# Redesigning a minibinder against bacterial nitric oxide dioxygenase

The target is bacterial nitric oxide dioxygenase: MNDQQKRLVQTSFARIVPKSEYAAKVFYGRLFEIIPEVQPLFKSDLKTQGIKLFQVISFAVCSLDNMDELLPLLHDLGRRHVKYGTQDSHYAFVGESLIWTLEKVLKDDFTPEIRQAWLDVYSLMAAAMAEAASQEIT

The starting binder is: NKKKKKKKKKKELKKMLEKMEEIRDELWKELEEKKEELRKKEEEEDEEEAEKIAKKIKKLMYILFILEMFMLLIMIMLALLEEEDD

The two are predicted to dock like this:
Amino acid sequence: MNDQQKRLVQTSFARIVPKSEYAAKVFYGRLFEIIPEVQPLFKSDLKTQGIKLFQVISFAVCSLDNMDELLPLLHDLGRRHVKYGTQDSHYAFVGESLIWTLEKVLKDDFTPEIRQAWLDVYSLMAAAMAEAASQEIT
Amino acid sequence: NKKKKKKKKKKELKKMLEKMEEIRDELWKELEEKKEELRKKEEEEDEEEAEKIAKKIKKLMYILFILEMFMLLIMIMLALLEEEDD
Repeated sequence: MNDQQKRLVQTSFARIVPKSEYAAKVFYGRLFEIIPEVQPLFKSDLKTQGIKLFQVISFAVCSLDNMDELLPLLHDLGRRHVKYGTQDSHYAFVGESLIWTLEKVLKDDFTPEIRQAWLDVYSLMAAAMAEAASQEIT
Repeated sequence: NKKKKKKKKKKELKKMLEKMEEIRDELWKELEEKKEELRKKEEEEDEEEAEKIAKKIKKLMYILFILEMFMLLIMIMLALLEEEDD
């Protein structure tokens, strides 16, 4: 992942931050549309939970320059989920909802270059978790 | 036996999710307390102590990021297990 892609993700997400409550609503709406059975599992106020979700996403975006600190945590996350039967499609639900949200909130500012940068970042993180899970099985 | 094993797995995941929710709430509370401490130390211009608190905040944010993502994925796993029962 190159510095231009990191900056595209970081600058585009900075435009999401002032609209985080709306963005979270869009994210959960899409997630519930593609996997409705997940909706009853959200016990707390979605507004409050969405604010927290986007705070941790913001942190992850800011941490792209420190991937050495993130990768061990992503590997541990992947290993834990293999024990419970996590599949690549599970990561895809989250990614699809995130991209949908970025597209809806940023509209015409969600250029093909920005879209590709987000896909590459998400794919890198998901692949790190999936690769770690494969190594633990052997 | 598959139906019983699947029901046991769902029960374990639900219990794990409940425990993680408690931990998440405690960590978010701790994070807010540390942010207030940082603001005070920055106003006092105590740069050494402010840096120590900022490092603790960064560590909490890593933990919260992993925890929030882990909980979300567990919720998806539970939802898919309900769907697969049918």

Every structure and binding verdict here comes from a computed model of the interface, not from measurement.

## Round 1: Lys58→Ala and Met61→Val

Binder Lys58 lies against target Phe59 and forms a salt bridge with target Glu69, while binder Met61 touches target Val56 and Phe59. The variant ranks far lower than the start, which remains the incumbent. No reliable complex emerges, but losing a charge pair and shortening two side chains plausibly loosens this patch.

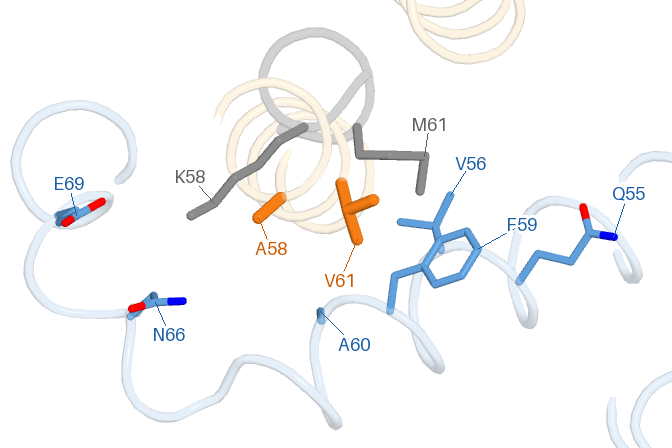
Met61→Val and Lys58→Ala, with old side chains in gray, new ones in orange, and target residues including Val56, Phe59 and Glu69 in blue. Only one of the repeated predictions is pictured each time, with dashes for its possible hydrogen bonds; a bond that most other predictions lack is treated as absent in the text.

## Round 2: Trp28→Asn and Met77→Trp

Binder Trp28 covers target Lys52, Gln55 and Val56, and binder Met77 meets target Tyr84, Thr86 and His90. Predicted binding is far weaker, so both changes are dropped. The binder cannot be placed with confidence. Asparagine may cover too little surface, or tryptophan may crowd its neighbors.

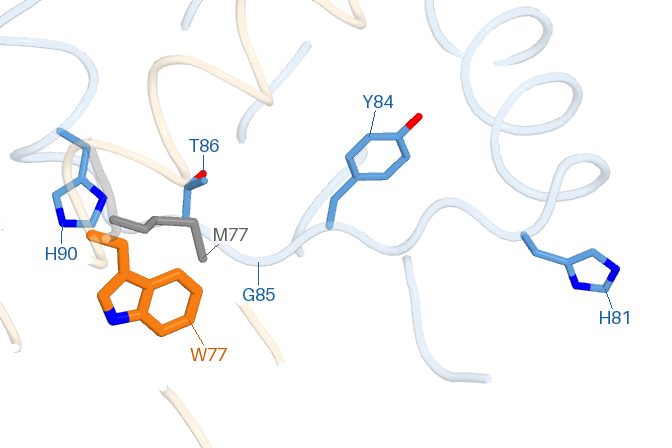
Met77→Trp beside target Tyr84, Thr86 and His90.

## Round 3: Met75→Ile, Leu78→Ile and Asp86→Gln

In the binder, Met75 touches target Leu41 and Phe42, Leu78 touches the same leucine, and the terminal Asp86 has no lasting partner. This design ranks higher and becomes the incumbent.

Both isoleucines keep the old contacts, binder Ile75 adds target Val38, and Gln86 grazes target Glu37. Branched side chains may fit this hydrophobic patch better, though removing negative charge near the glutamate could also help.

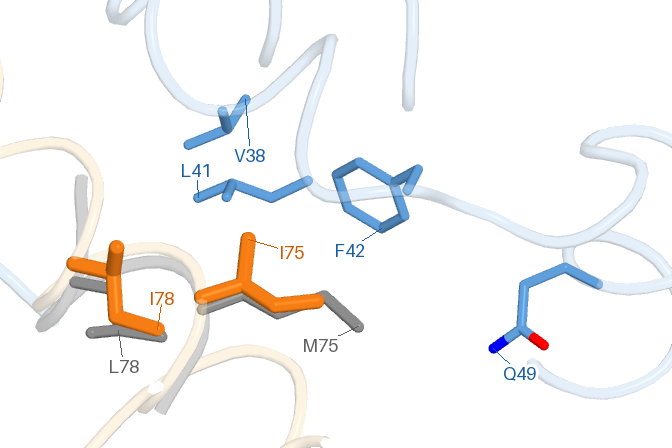
Met75→Ile and Leu78→Ile beside target Val38, Leu41 and Phe42.

## Round 4: Tyr62→Ser and Glu68→His

Binder Tyr62 rests on target Phe59, Ser63 and Leu73 and hydrogen-bonds to Glu69. Binder Glu68 touches target Val56 and hydrogen-bonds to Gln49. The pair ranks far lower, and the incumbent stays. Without a trustworthy complex, the lost aromatic ring is a likely cause, but histidine may contribute.

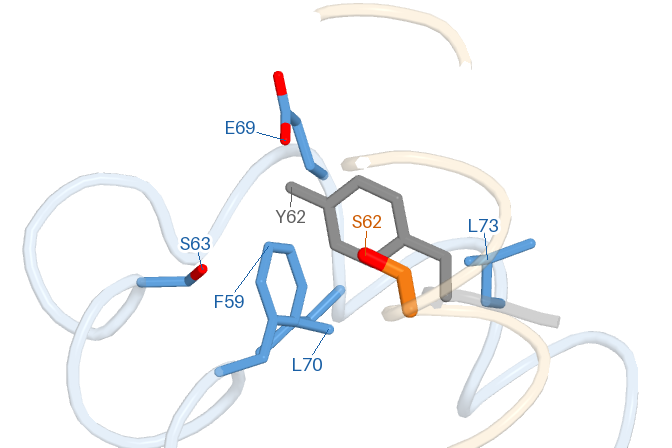
Tyr62→Ser beside target Phe59, Glu69 and Leu73.

## Round 5: Met61→Ile, Phe70→Ile and Leu73→Thr

Binder Met61 contacts target Val56 and Phe59; binder Phe70, target Leu77, Arg80, His81 and Tyr84; and binder Leu73, target His81, His90 and Tyr91. Predicted to bind far worse, the variant is discarded. Its placement is uncertain, but three side chains branching close to the backbone may strain the second helix.

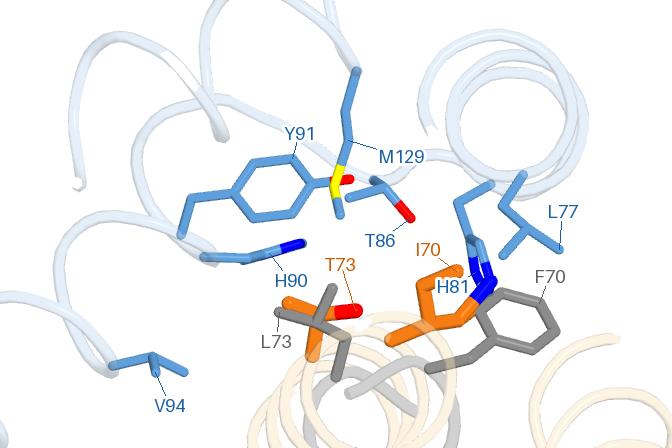
Leu73→Thr and Phe70→Ile beside target Leu77, His81 and Tyr91.

## Round 6: Glu68→Asp, Leu72→Gln and Ile78→Val

Binder Glu68 meets target Gln49 and Val56, binder Leu72 sits among target Phe27, Phe42 and Val94, and binder Ile78 touches target Leu41. The result ranks far below the incumbent. No dependable complex is available, though a polar amide among hydrophobic side chains is probably costly.

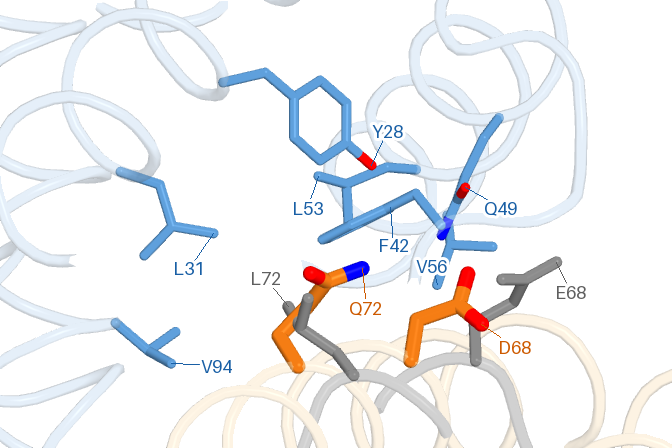
Leu72→Gln and Glu68→Asp beside target Phe42, Gln49 and Val94.

## Round 7: Arg24→Thr and Met77→Thr

Binder Arg24 hydrogen-bonds to target Gln49, and binder Met77 lies along target Tyr84, Gly85, Thr86 and His90. The ranking is about the same, so the incumbent stays. Binder Thr24 has no steady partner, while Thr77 hydrogen-bonds to target Thr86 and binder Asp25 gains a salt bridge to target Lys52. Gains and losses may cancel.

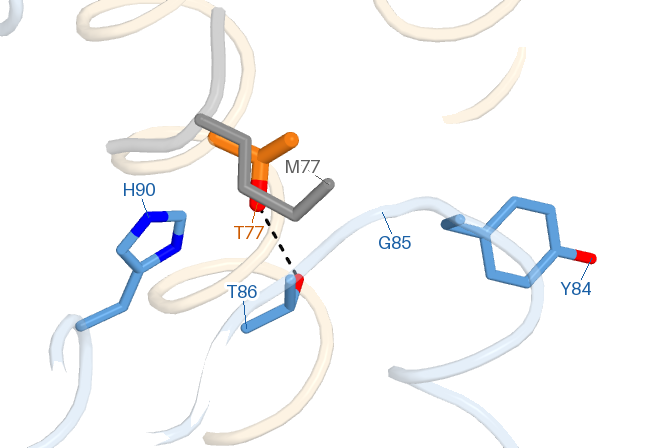
Met77→Thr beside target Thr86 and His90.

## Round 8: Leu72→Pro and Glu83→Ile

Binder Leu72 contacts target Phe27, Phe42 and Val94, while binder Glu83 sits against the like-charged target Glu37. The variant is predicted to bind far more weakly and is set aside. It finds no convincing placement. Proline probably disrupts the helix, masking any relief of charge repulsion.

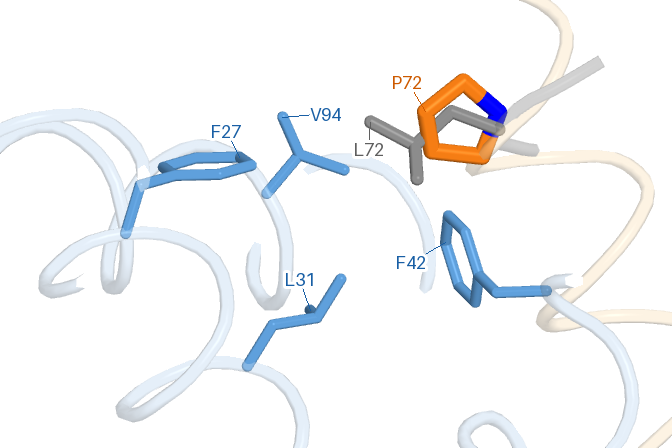
Leu72→Pro beside target Phe27, Phe42 and Val94.

## Round 9: Met16→Glu and Trp28→Tyr

On the binder's first helix, Met16 touches target Tyr84, and Trp28 covers target Lys52, Gln55 and Val56. Predicted to bind more tightly, this design becomes the incumbent.

Binder Glu16 still touches target Tyr84 and adds a hydrogen bond to His81. Binder Tyr28 keeps target Lys52 and Val56 and hydrogen-bonds to the lysine's backbone. Either change may help by adding a polar bond while preserving packing.

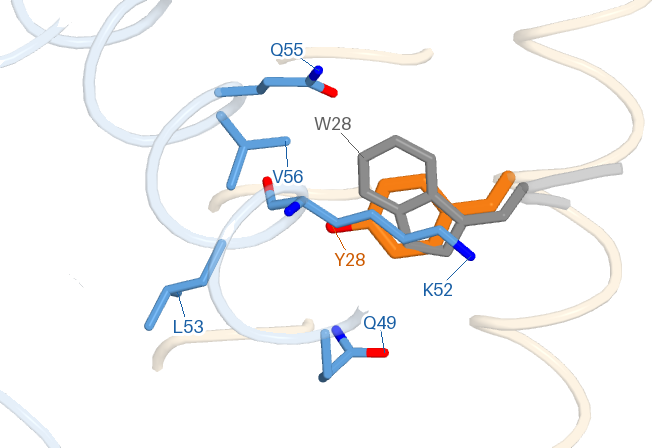
Trp28→Tyr beside target Lys52, Gln55 and Val56.

## Round 10: Leu73→Ala and Met77→Gly

Binder Leu73 touches target Thr86, His90 and Tyr91. One turn along, Met77 meets target His90 and the stretch from Tyr84 to Thr86. The pair ranks higher and is carried forward.

Binder Ala73 keeps target Thr86 and Tyr91 and makes a backbone hydrogen bond with His90, which binder Gly77 only brushes. Binder Phe65 and Met69 now reach target Met129 and Tyr122, respectively. Trimming bulk may let the helix settle deeper.

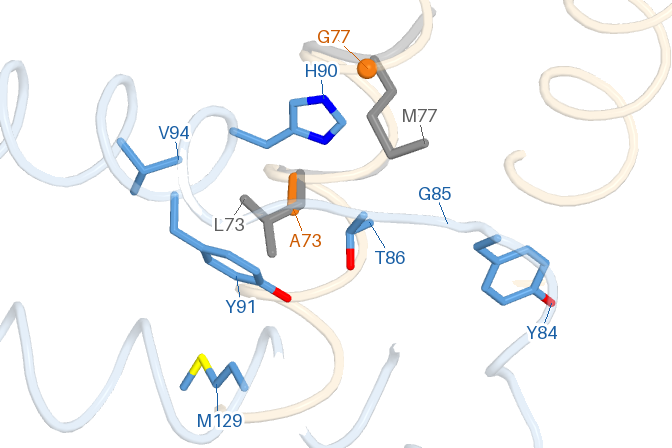
Leu73→Ala and Met77→Gly beside target Thr86, His90 and Tyr91.

## Round 11: Glu21→Trp and Lys58→Arg

Binder Glu21 grazes target Leu41, and binder Lys58 touches target Phe59 while pairing with Glu69. Predicted binding is essentially unchanged, and neither change is kept. Binder Trp21 meets target Lys43, while Arg58 keeps target Phe59 but loses the salt bridge, perhaps an even trade.

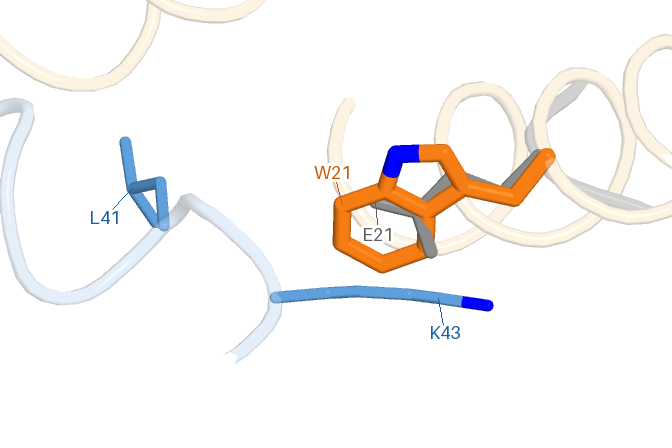
Glu21→Trp beside target Leu41 and Lys43.

## Round 12: Lys59→Met and Ala79→Leu

Binder Lys59 leans on target Leu73, and binder Ala79 nestles against target Ile35, Glu37 and Val38. The incumbent stays, as this variant ranks far lower. There is no reliable complex to inspect, but leucine may overfill a space suited to alanine.

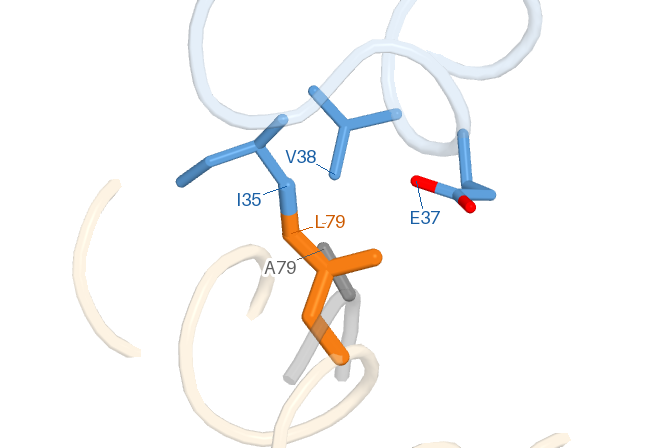
Ala79→Leu beside target Ile35, Glu37 and Val38.

## Round 13: Met61→Phe, Leu72→Phe and Gly77→Met

Binder Met61 touches target Val56 and Phe59, binder Leu72 contacts target Phe42, Leu53 and Val94, and binder Gly77 skims target His90. The combination is predicted to bind worse and is dropped.

Each new side chain gains target partners: Gln55 for Phe61, Phe27 for Phe72, and Gly85 and Thr86 for Met77. However, the binder's first helix loses contacts with target Tyr84 and Leu41, suggesting that added bulk shifts the overall fit.

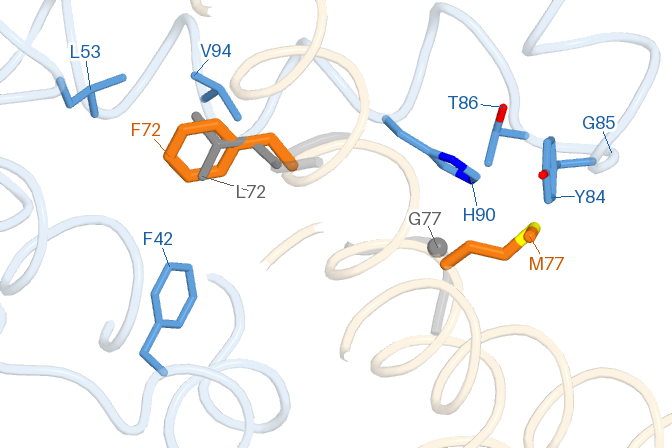
Leu72→Phe and Gly77→Met beside target Phe42, His90 and Val94.

## Round 14: Lys9→Gln and Phe70→Asp

Binder Lys9 has no stable partner, whereas Phe70 now lies among target Leu74, Leu77, Gly78, Met129 and Ala133. The variant ranks lower than the incumbent. Binder Gln9 grazes target Tyr84. Binder Asp70 keeps target Leu77 and forms a salt bridge with Arg80, which probably cannot repay the lost hydrophobic burial.

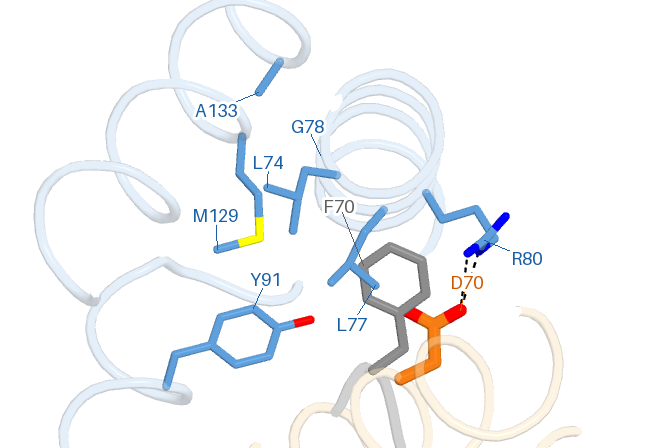
Phe70→Asp beside target Leu77, Arg80 and Ala133.

## Round 15: Lys59→Arg, Met61→Phe and Phe70→Asp

Binder Lys59 touches target Leu73, binder Met61 meets target Val56 and Phe59, and binder Phe70 occupies the pocket by target Met129. Predicted binding is weaker, and the incumbent holds. Binder Arg59 has no lasting contact, Phe61 adds target Gln55, and Asp70 again pairs with target Arg80. The repeat points toward aspartate without isolating it.

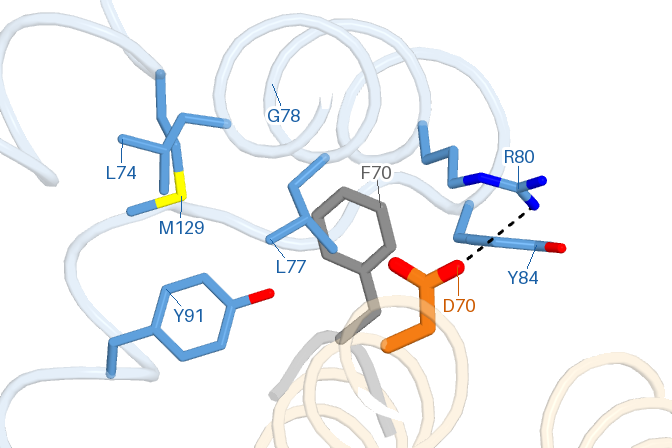
Phe70→Asp beside target Leu74, Arg80 and Met129.

## Round 16: Lys58→Arg and Leu72→Val

Binder Lys58 engages target Phe59 and Glu69, and binder Leu72 touches target Phe42, Leu53 and Val94. This pair ranks far lower and is rejected. Binder Arg58 loses steady contact, and Val72 no longer reaches target Leu53. Since arginine is tolerated alongside a different change in round 11, the shorter valine is the likelier cause.

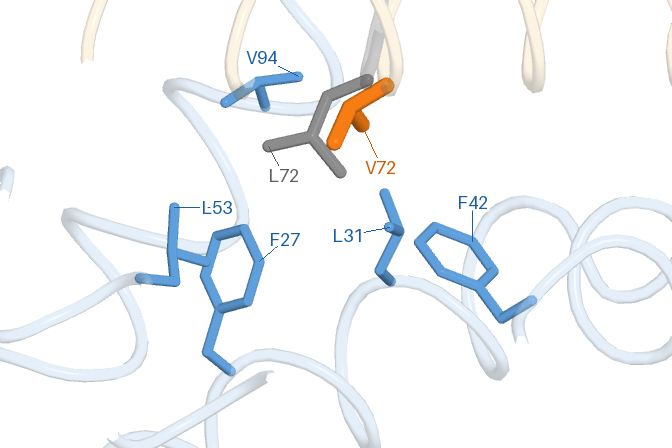
Leu72→Val beside target Phe42, Leu53 and Val94.

## The final design and what the target favors

The best design is the incumbent from round 10, predicted to bind far better than the start. It carries Met16→Glu, Trp28→Tyr, Leu73→Ala, Met75→Ile, Met77→Gly, Leu78→Ile and Asp86→Gln.

Its sequence is: NKKKKKKKKKKELKKELEKMEEIRDELYKELEEKKEELRKKEEEEDEEEAEKIAKKIKKLMYILFILEMFMLAIIIGIALLEEEDQ

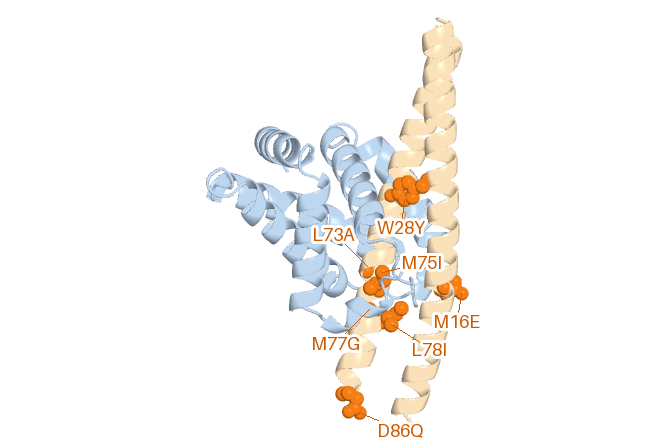
The final complex, with the target pale blue, the binder pale orange, and side chains that differ from the start as orange spheres.

The predictions favor a largely hydrophobic face on the binder's second helix. Aromatic Tyr62, Phe65 and Phe70 cover the target around Phe59, Leu77 and Met129. Binder Leu72 reaches target Phe42 and Leu53, and binder Ile75 and Ile78 meet target Leu41. Side chains that combine packing with a polar bond suit binder positions 16, 28 and 58, here glutamate, tyrosine and lysine.

They also favor small residues at binder positions 73, 77 and 79, facing the target near His90 and Val38. Because changes come in groups, each preference is an inference, but the predictions argue against adding bulk at those sites, removing the rings at binder positions 28, 62 or 70, and replacing binder Met61 or Leu72.